Side-chain replacements in a nanobody directed at dihydrodipicolinate reductase

The surface covered by the binder was a patch of strands and loops on dihydrodipicolinate reductase from Alphaproteobacteria, where aromatic and aliphatic side chains lay among several arginines and an aspartate. The target sequence may represent one domain of the protein, and the binder was a 126-residue nanobody (VHH). All structures and binding effects described here were computed, not measured.

Target sequence: MRAILALVLSLALGNPAFAEGFAQITERDRFVSLIEGRDLTRFGITLNVTPDGRIKGRAFGRDVTGAWRWNGGYFCRDLYWGQMDLGPNCQAVRVQGSTLRFISDQGQGQFADLQLR

Starting binder sequence: EVQLVESGGGVVQPGGSLRLSCAASGFISSRDGLYWYRQAAGIERELIASIFANEFYLYVKSVKGRFTISRDNSENTMYLQMNSLRAEDTGLYYCAKNKGDADDDDGPFDESYFYWGQGTLVTVSS

Predicted structure:
């Protein structure tokens, strides 16, 4: 009886998830409409992601260069930090207000928040 | 002035793991860049991992997914966890950090202004 009751209390199935207030962007045209003509910024980073598939900018005192494509609902990019090849990654992109959240490994990895300016 | 001292190097078989430590003698700001480099015999040092602002982690492609840079939030110590080691990971491993405060976000990246450790040797051999 006590073990069954404790198990039921431990199985909080359907716990209300905290709404993050971020909506996922799955369409290329929606993503382009947000980034076109604007920079993505945060402390130490300024990036320009252009509709033609280029990435340029600076991060922590070094040039950033790269390319991107939209593939299967993800922002897939190659990046260099100076001469350091960071390798490819496909990222889920979410938006809240003027904030874009880029989540590595198709939404399963770490994320970074950048402000549209 | 900051002194950096690496430890944890050694001999390990391919597929093994090592954890390197880098102890700093002075304060490490959350705004500092913290770095691990490696140097194989006869070639230049290679930057392999970085932390910026305690939340941006950069890895060179050859170590991504195998190596993890970290720091203890309450300490002047950073770490490099190295998993799935390969023969080509053999080399002298250095930790480094910026001299002074790196609060100028667009300041030049210039290794001549880093503090450097003395290095710790990692040998991966069967």
């Amino acid at each position: 009886m006590r073990a069954i009751l404790a198990l039921v209390l431990s199985l909080a199935l359907g716990n209300p998830a905290f709404a993050e207030g971020f909506a996922q962007i799955t369409e290329r045209d929606r993503f382009v409409s947000l980034i076109e003509g604007r920079d993505l910024t945060r402390f130490g980073i300024t990036l320009n992601v252009t509709p033609d598939g280029r990435i340029k900018g600076r991060a922590f005192g070094r040039d950033v260069t790269g390319a991107w494509r939209w593939n299967g609902g993800y922002f897939c990019r190659d990046l260099y930090w100076g001469q350091m090849d960071l390798g490819p990654n496909c990222q889920a992109v979410r938006v809240q207000g003027s904030t874009l959240r880029f989540i590595s490994d198709q939404g399963q990895g770490q994320f970074a928040d950048l402000q549209l300016r | 002035e900051v002194q950096l001292v690496e430890s944890g190097g050694g001999v390990v078989q391919p597929g093994g793991s090592l954890r390197l430590s880098c102890a700093a003698s002075g304060f490490i700001s959350s705004r500092d860049g913290l770095y691990w480099y490696r140097q194989a015999a006869g070639i230049e040092r290679e930057l392999i991992a970085s932390i910026f602002a305690n939340e941006f982690y950069l890895y060179v492609k050859s170590v991504k997914g195998r190596f993890t840079i970290s720091r203890d939030n309450s300490e002047n110590t950073m770490y490099l966890q190295m998993n799935s080691l390969r023969a080509e990971d053999t080399g002298l491993y250095y930790c480094a950090k910026n001299k002074g405060d790196a609060d100028d976000d667009d300041g030049p990246f210039d290794e001549s202004y880093f503090y450097w450790g003395q290095g710790t040797l990692v040998t991966v051999s069967s």

Numbering runs sequentially along each chain and follows no antibody scheme. Residues belong to the binder unless assigned to the target. Each round was compared with the parent sequence, meaning the best design up to that point.

Round 1. Y57→I + D106→S replaced a CDR2 tyrosine that grazed target Q110 and a CDR3 aspartate that formed a salt bridge with target R58. The pair was expected to leave the strength of the complex about unchanged, and the parent sequence was kept. Neither new residue held a steady contact, and the pose shifted. The salt bridge appeared dispensable, although the shift complicated that reading.

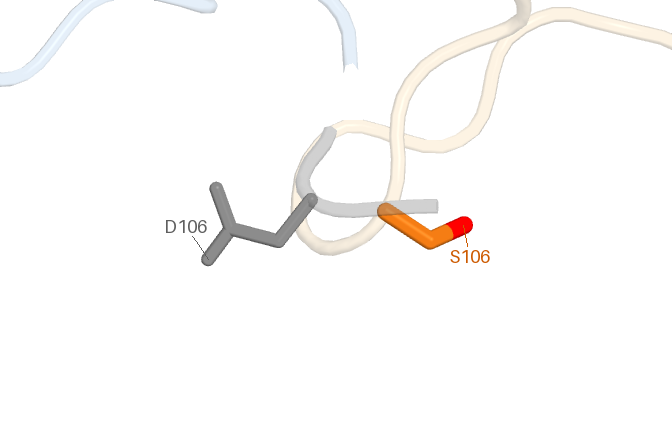
D106→S, with the old binder laid onto the new pose and no target residue near enough to draw; close-ups show old side chains in gray, new ones in orange and target residues in blue. These views use one predicted model apiece and draw its polar contacts as dashes; a bond that most other predictions lack is treated as absent in the text.

Round 2. Y35→F + F56→W altered a CDR1 tyrosine with no steady target contact and a CDR2 phenylalanine resting against target R42, I45 and F60. The predicted verdict was a loss, and the variant was dropped. W56 lay against target I45, A59 and F60, while L47 lost its packing with target W81 and K61 its packing with target D85. The larger indole may have unseated these other parts of the interface.

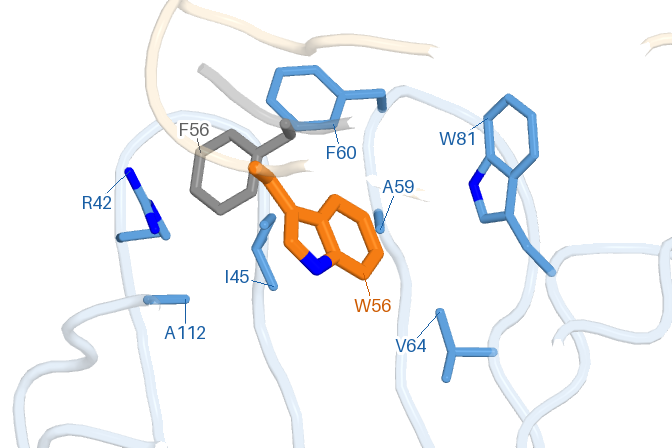
F56→W among target residues including R42, I45, A59 and F60.

Round 3. F52→M + D105→Y changed a CDR2 ring in contact with target F60 and W81 and a CDR3 aspartate that skimmed target F43, G44 and F60. With this variant, binding was expected to stay level with the parent sequence, which was retained. M52 kept both aromatic partners, Y105 met target F43 and A53 met target F60, but the bridge from D106 to target R58 opened. Methionine seemed a passable hydrophobic substitute, or gains and losses may have cancelled.

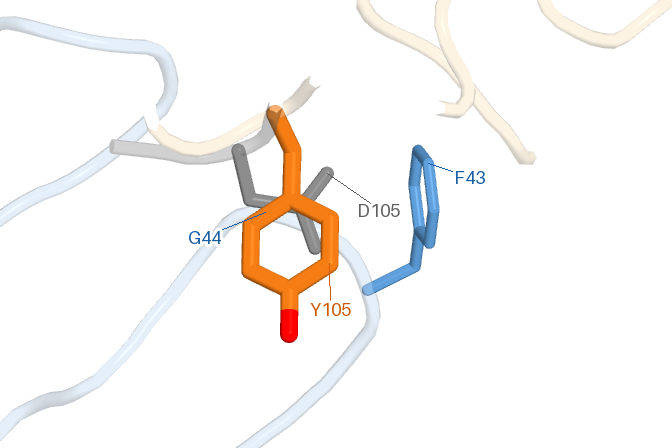
D105→Y beside target F43 and G44.

Round 4. S50→G + A53→S involved two small CDR2 residues: the serine lightly touched target W81, and the alanine had no steady partner. Against the variant, the predicted advantage went to the parent sequence. G50 made no lasting contact, S53 only brushed target F43, and D106 lost its bridge to target R58. These small contact changes explained little, though glycine may have loosened the backbone.

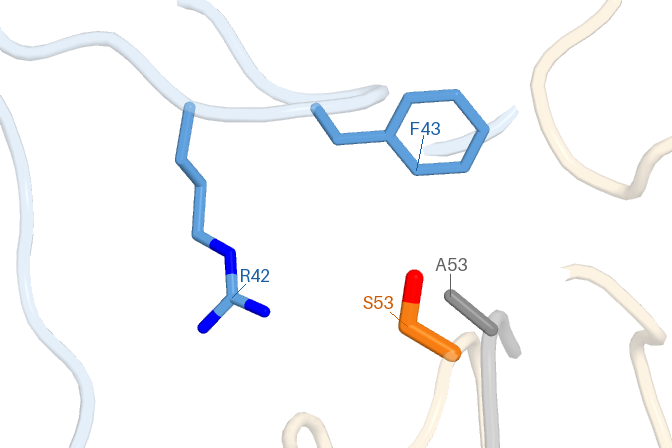
A53→S near target R42 and F43.

Round 5. F52→W + D106→Q replaced the ring lying against target F60 and W81 and the aspartate paired with target R58. The replacements were expected to weaken the complex and were not kept. W52 retained only target F60, and Q106 had no steady partner. Because the same bridge had disappeared without evident cost in rounds 1 and 3, a poor fit of the bulkier ring was the likelier cause.

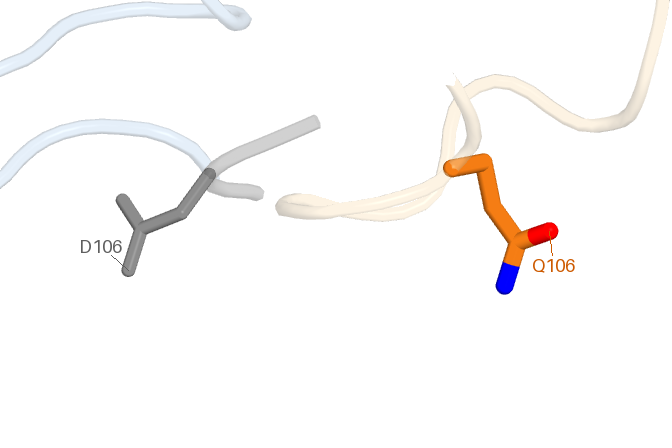
D106→Q, with the old binder laid onto the new pose and no target residue close enough to draw.

Round 6. F56→I + P108→E changed the ring against target R42, I45 and F60 and a CDR3 proline that grazed target G61. The computed verdict was a gain, and the variant became the parent sequence. I56 kept target R42 and F60, E108 lay loosely by target R58 and G61, and D103 settled against target F43, while D106 lost its bridge. A compact branched side chain may have fitted better, and glutamate may have suited the nearby arginine, but neither was tested alone.

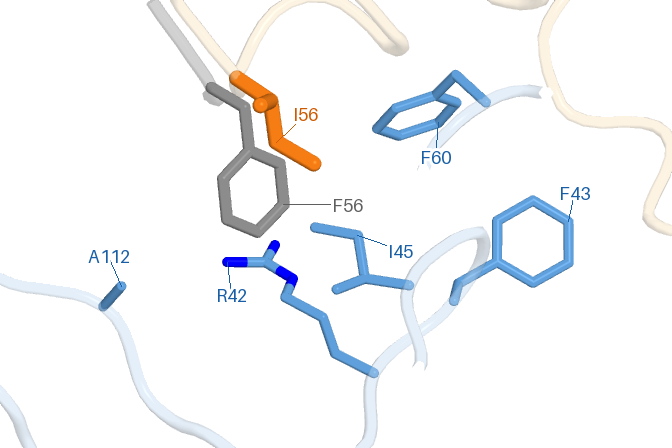
F56→I with target R42, F43, I45, F60 and A112.

Round 7. S30→D + A102→V altered a CDR1 serine without steady target contact and a CDR3 alanine that just reached target F60. Once both were in place, binding was expected to match that of the parent sequence, so neither was carried forward. D30 found no partner, whereas V102 packed against target F60. The added hydrophobic contact was perhaps too small to matter.

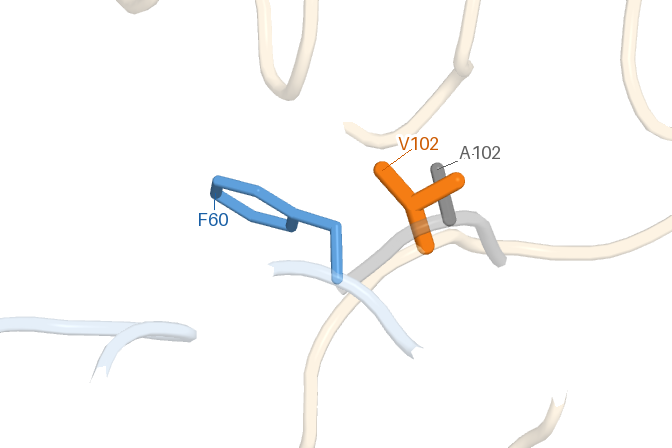
A102→V beside target F60, with the old binder laid onto the new pose.

Round 8. E55→Y + Y59→M replaced a CDR2 glutamate bridged to target R42 and a tyrosine skirting target M84, D85 and L86. In predicted binding, the parent sequence held the advantage. Y55 only brushed target R42 and F43, and M59 remained peripheral. Loss of the charge pair probably outweighed two additions, S50 packing against target W81 and a hydrogen bond from K64 to the backbone of target L86.

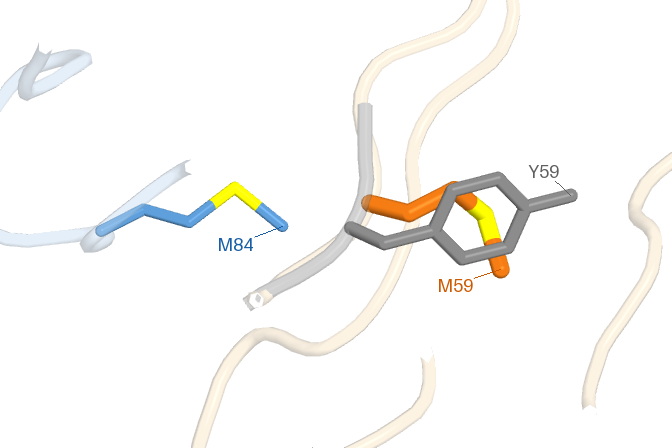
Y59→M next to target M84.

Round 9. I56→Y + E108→S changed the isoleucine against target R42 and F60 and the glutamate lying near target R58 and G61. The pair was expected to weaken the complex greatly and was discarded. Y56 hydrogen-bonded to target R42 and packed against target R42, I45 and F60, while S108 kept the same faint contacts. The contacts did not explain the drop; renewed bulk at position 56 or removal of a charge near target R58 may have contributed.

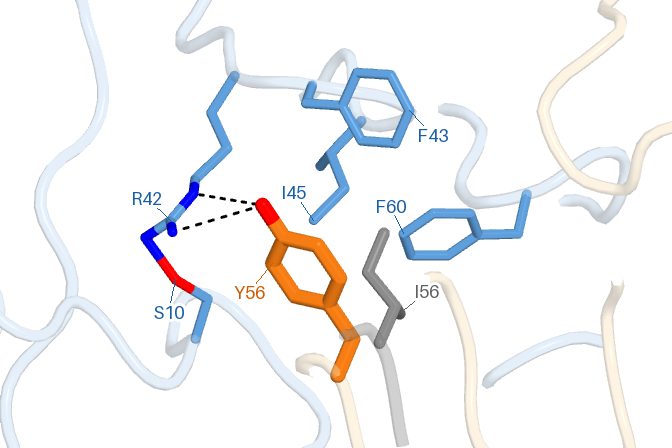
I56→Y among target residues including R42, F43, I45 and F60.

Round 10. A102→I + G107→Y enlarged two CDR3 residues with only glancing contacts, the alanine with target F60 and the glycine with target R58 and G61. The modelled verdict was a gain, and both replacements entered the parent sequence. I102 packed against target F43 and F60, Y107 against target F60 and G61, and Y35 now met target W81. Together the larger side chains plausibly buried more of the aromatic patch, with target G61 offering a ring close access to the backbone.

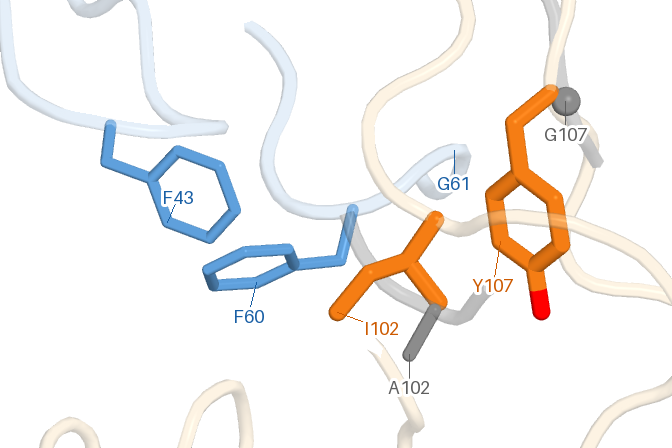
G107→Y + A102→I with target F43, F60 and G61.

Round 11. E55→W + Y107→F replaced the glutamate paired with target R42 and the tyrosine covering target F60 and G61. A weaker complex was expected, and the parent sequence stood. W55 leaned on target R42 without a salt bridge, F107 kept only target F60, and Y35 left target W81. As in round 8, a ring seemed a poor substitute for the charge, although the missing hydroxyl at position 107 could also have mattered.

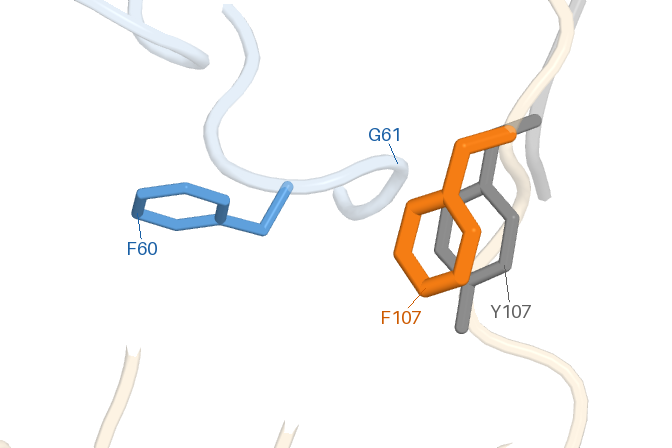
Y107→F beside target F60 and G61.

Round 12. I56→L + Y57→D altered the isoleucine touching target R42 and F60 and its neighbour, which had no steady contact. The prediction was a loss, and the pair was set aside. L56 held only target F60, and D57 found no partner. S50 gained packing with target W81, but A53 parted from target F43 and the bridge from E55 to target R42 broke. Either the altered branching or the new charge may have disturbed CDR2.

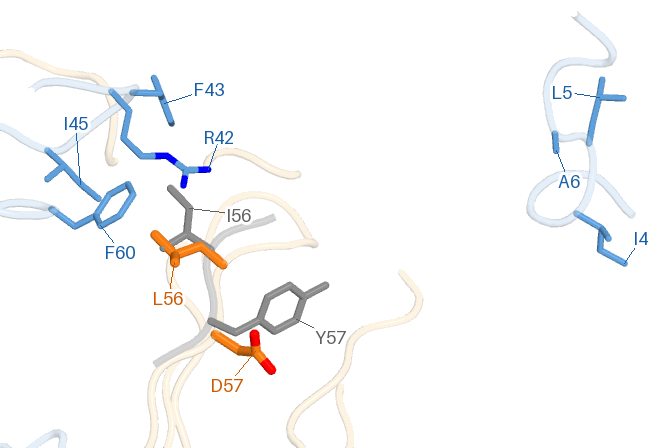
I56→L + Y57→D with target residues including R42, F43, I45 and F60.

Round 13. I56→F + F109→V changed the same isoleucine, against target R42 and F60, and a CDR3 ring that lay on target R62 and W81 while its backbone hydrogen-bonded to that of target G61. Binding of this variant was expected to fall far below that of the parent sequence. F56 added target I45, and V109 kept the old contacts and also packed against target G61, but Y35 lost target W81. Valine probably covered the arginine and indole less fully than a flat ring, though F56 may have shared the cost.

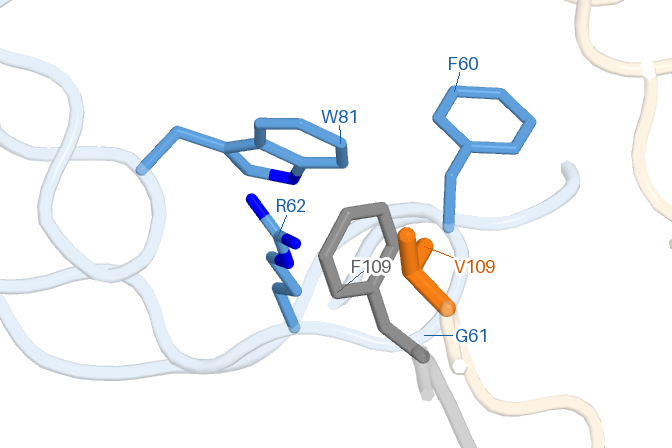
F109→V with target F60, G61, R62 and W81.

Round 14. Y107→T + F109→Y replaced two CDR3 rings, the first against target F60 and G61 and the second against target R62 and W81. The computed comparison favored the parent sequence by a wide margin. T107 merely skimmed target R58, F60 and G61, whereas Y109 preserved the packing and the backbone hydrogen bond. Loss of the ring at position 107 was the most visible explanation, but a penalty from the new hydroxyl on Y109 was not excluded.

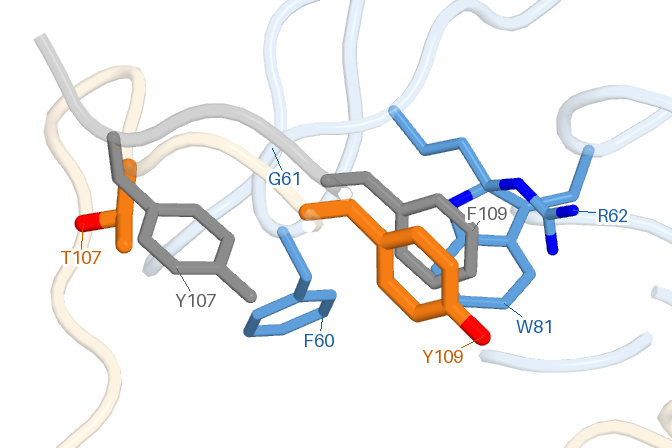
F109→Y + Y107→T with target F60, G61, R62 and W81.

Round 15. I102→M + F109→Y changed the isoleucine spanning target F43 and F60 and the ring on target R62 and W81. The pair was expected to weaken the complex and was not adopted. M102 kept only target F60, Y109 added packing with target G61, and E55 packed against target R42. Lost coverage of target F43 or the added hydroxyl could account for this. With Y109 common to both rounds, the milder loss suggested that M102 cost less than T107 had.

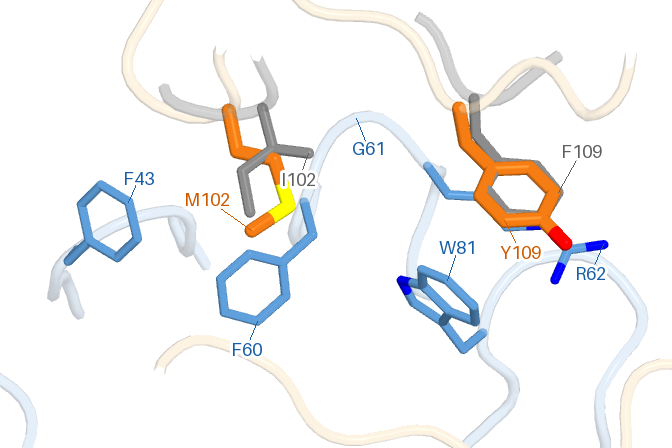
F109→Y + I102→M with target F43, F60, G61, R62 and W81.

Round 16. S50→T + L58→V altered a serine at the edge of target W81 and M84 and a CDR2 leucine nestled against target W81, M84 and L86. The predicted verdict was a loss, leaving the parent sequence in place. T50 packed against target W81, but both V58 and Y35 lost that partner. Valine was probably too short to span all three hydrophobic residues, and threonine apparently did not compensate.

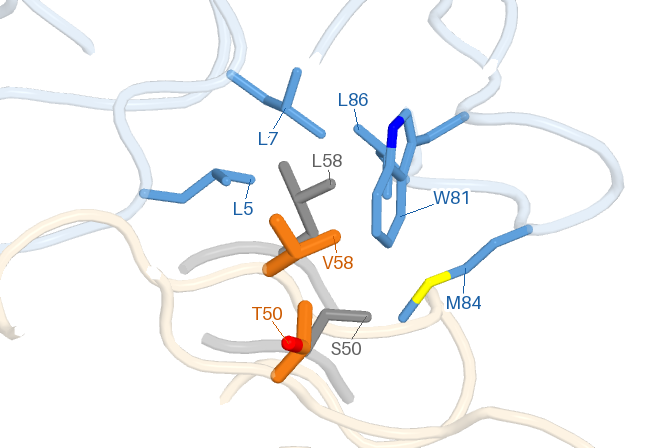
L58→V + S50→T with target residues including W81, M84 and L86.

Round 17. E55→F + L58→Y put rings in place of the glutamate bridged to target R42 and the leucine against target W81, M84 and L86. With both present, binding was expected to decrease sharply relative to the parent sequence, which was kept. No reliable binding pose emerged, so new contacts could not be assigned. Removing the charge while crowding the leucine's site was a possible cause.

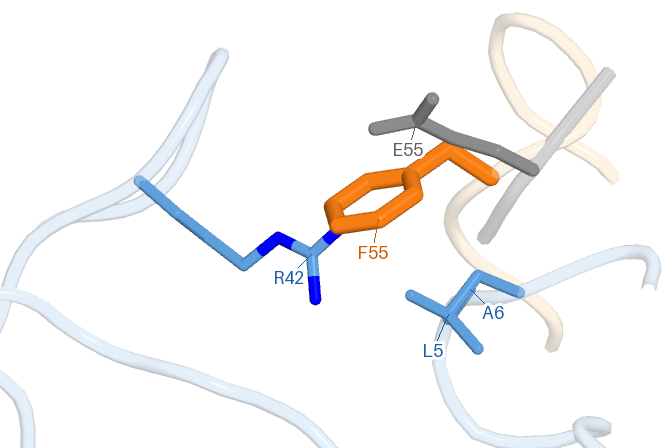
E55→F with target L5, A6 and R42, the variant laid onto the earlier design's pose.

Round 18. N54→Q + I56→F replaced a CDR2 asparagine lacking steady contact and the isoleucine against target R42 and F60. The predicted advantage lay with the parent sequence. Q54 remained without a partner, and F56 added target I45 while Y35 lost target W81, as in round 13. The repetition suggested that a ring here changed how the binder sat, although the replacement was again not isolated.

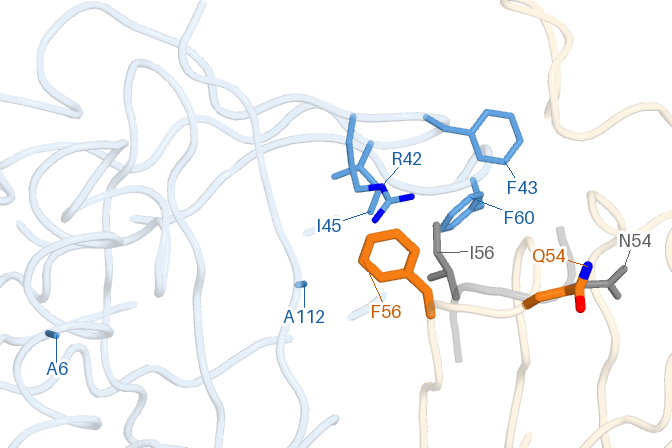
I56→F + N54→Q with target residues including R42, F43, I45 and F60.

The best design overall came from round 10 and carried F56→I + A102→I + G107→Y + P108→E. Its predicted binding was far better than that of the starting design, and its interface was modelled with confidence.

Final binder sequence: EVQLVESGGGVVQPGGSLRLSCAASGFISSRDGLYWYRQAAGIERELIASIFANEIYLYVKSVKGRFTISRDNSENTMYLQMNSLRAEDTGLYYCAKNKGDIDDDDYEFDESYFYWGQGTLVTVSS

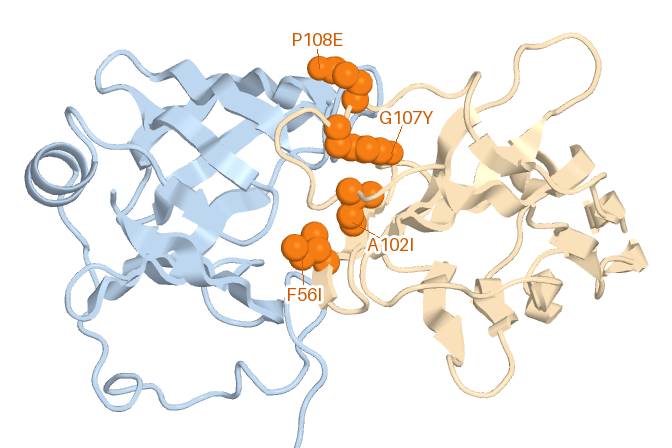
The whole final complex, with the target in pale blue, the binder in pale orange and side chains that differ from the start as orange spheres.

The predictions favored a binder that covered target F43, F60 and W81 with closely fitted hydrophobic side chains, although every replacement came in a pair, so single-position preferences remained inferences. In CDR3, this meant isoleucine at 102 across target F43 and F60, tyrosine at 107 over target F60 and G61, and phenylalanine at 109 against target R62 and W81. In CDR2, it meant phenylalanine (or perhaps methionine) at 52, isoleucine at 56, and leucine at 58 to reach target W81, M84 and L86. Y35 and framework L47 and V60 completed the cover of target W81 and M84.

Among the charges, the predictions favored keeping E55 opposite target R42. The final model also paired E108 with target R58 and K61 with target D85, whereas the original D106 bridge appeared expendable. The changes to avoid, on these predictions, were rings at 55 or 56, leucine at 56, tryptophan at 52, a shorter or bulkier residue at 58, and departures from the three hydrophobic CDR3 residues. Extra contacts alone did not ensure better predicted binding, especially when existing ones with target R42 or W81 were lost.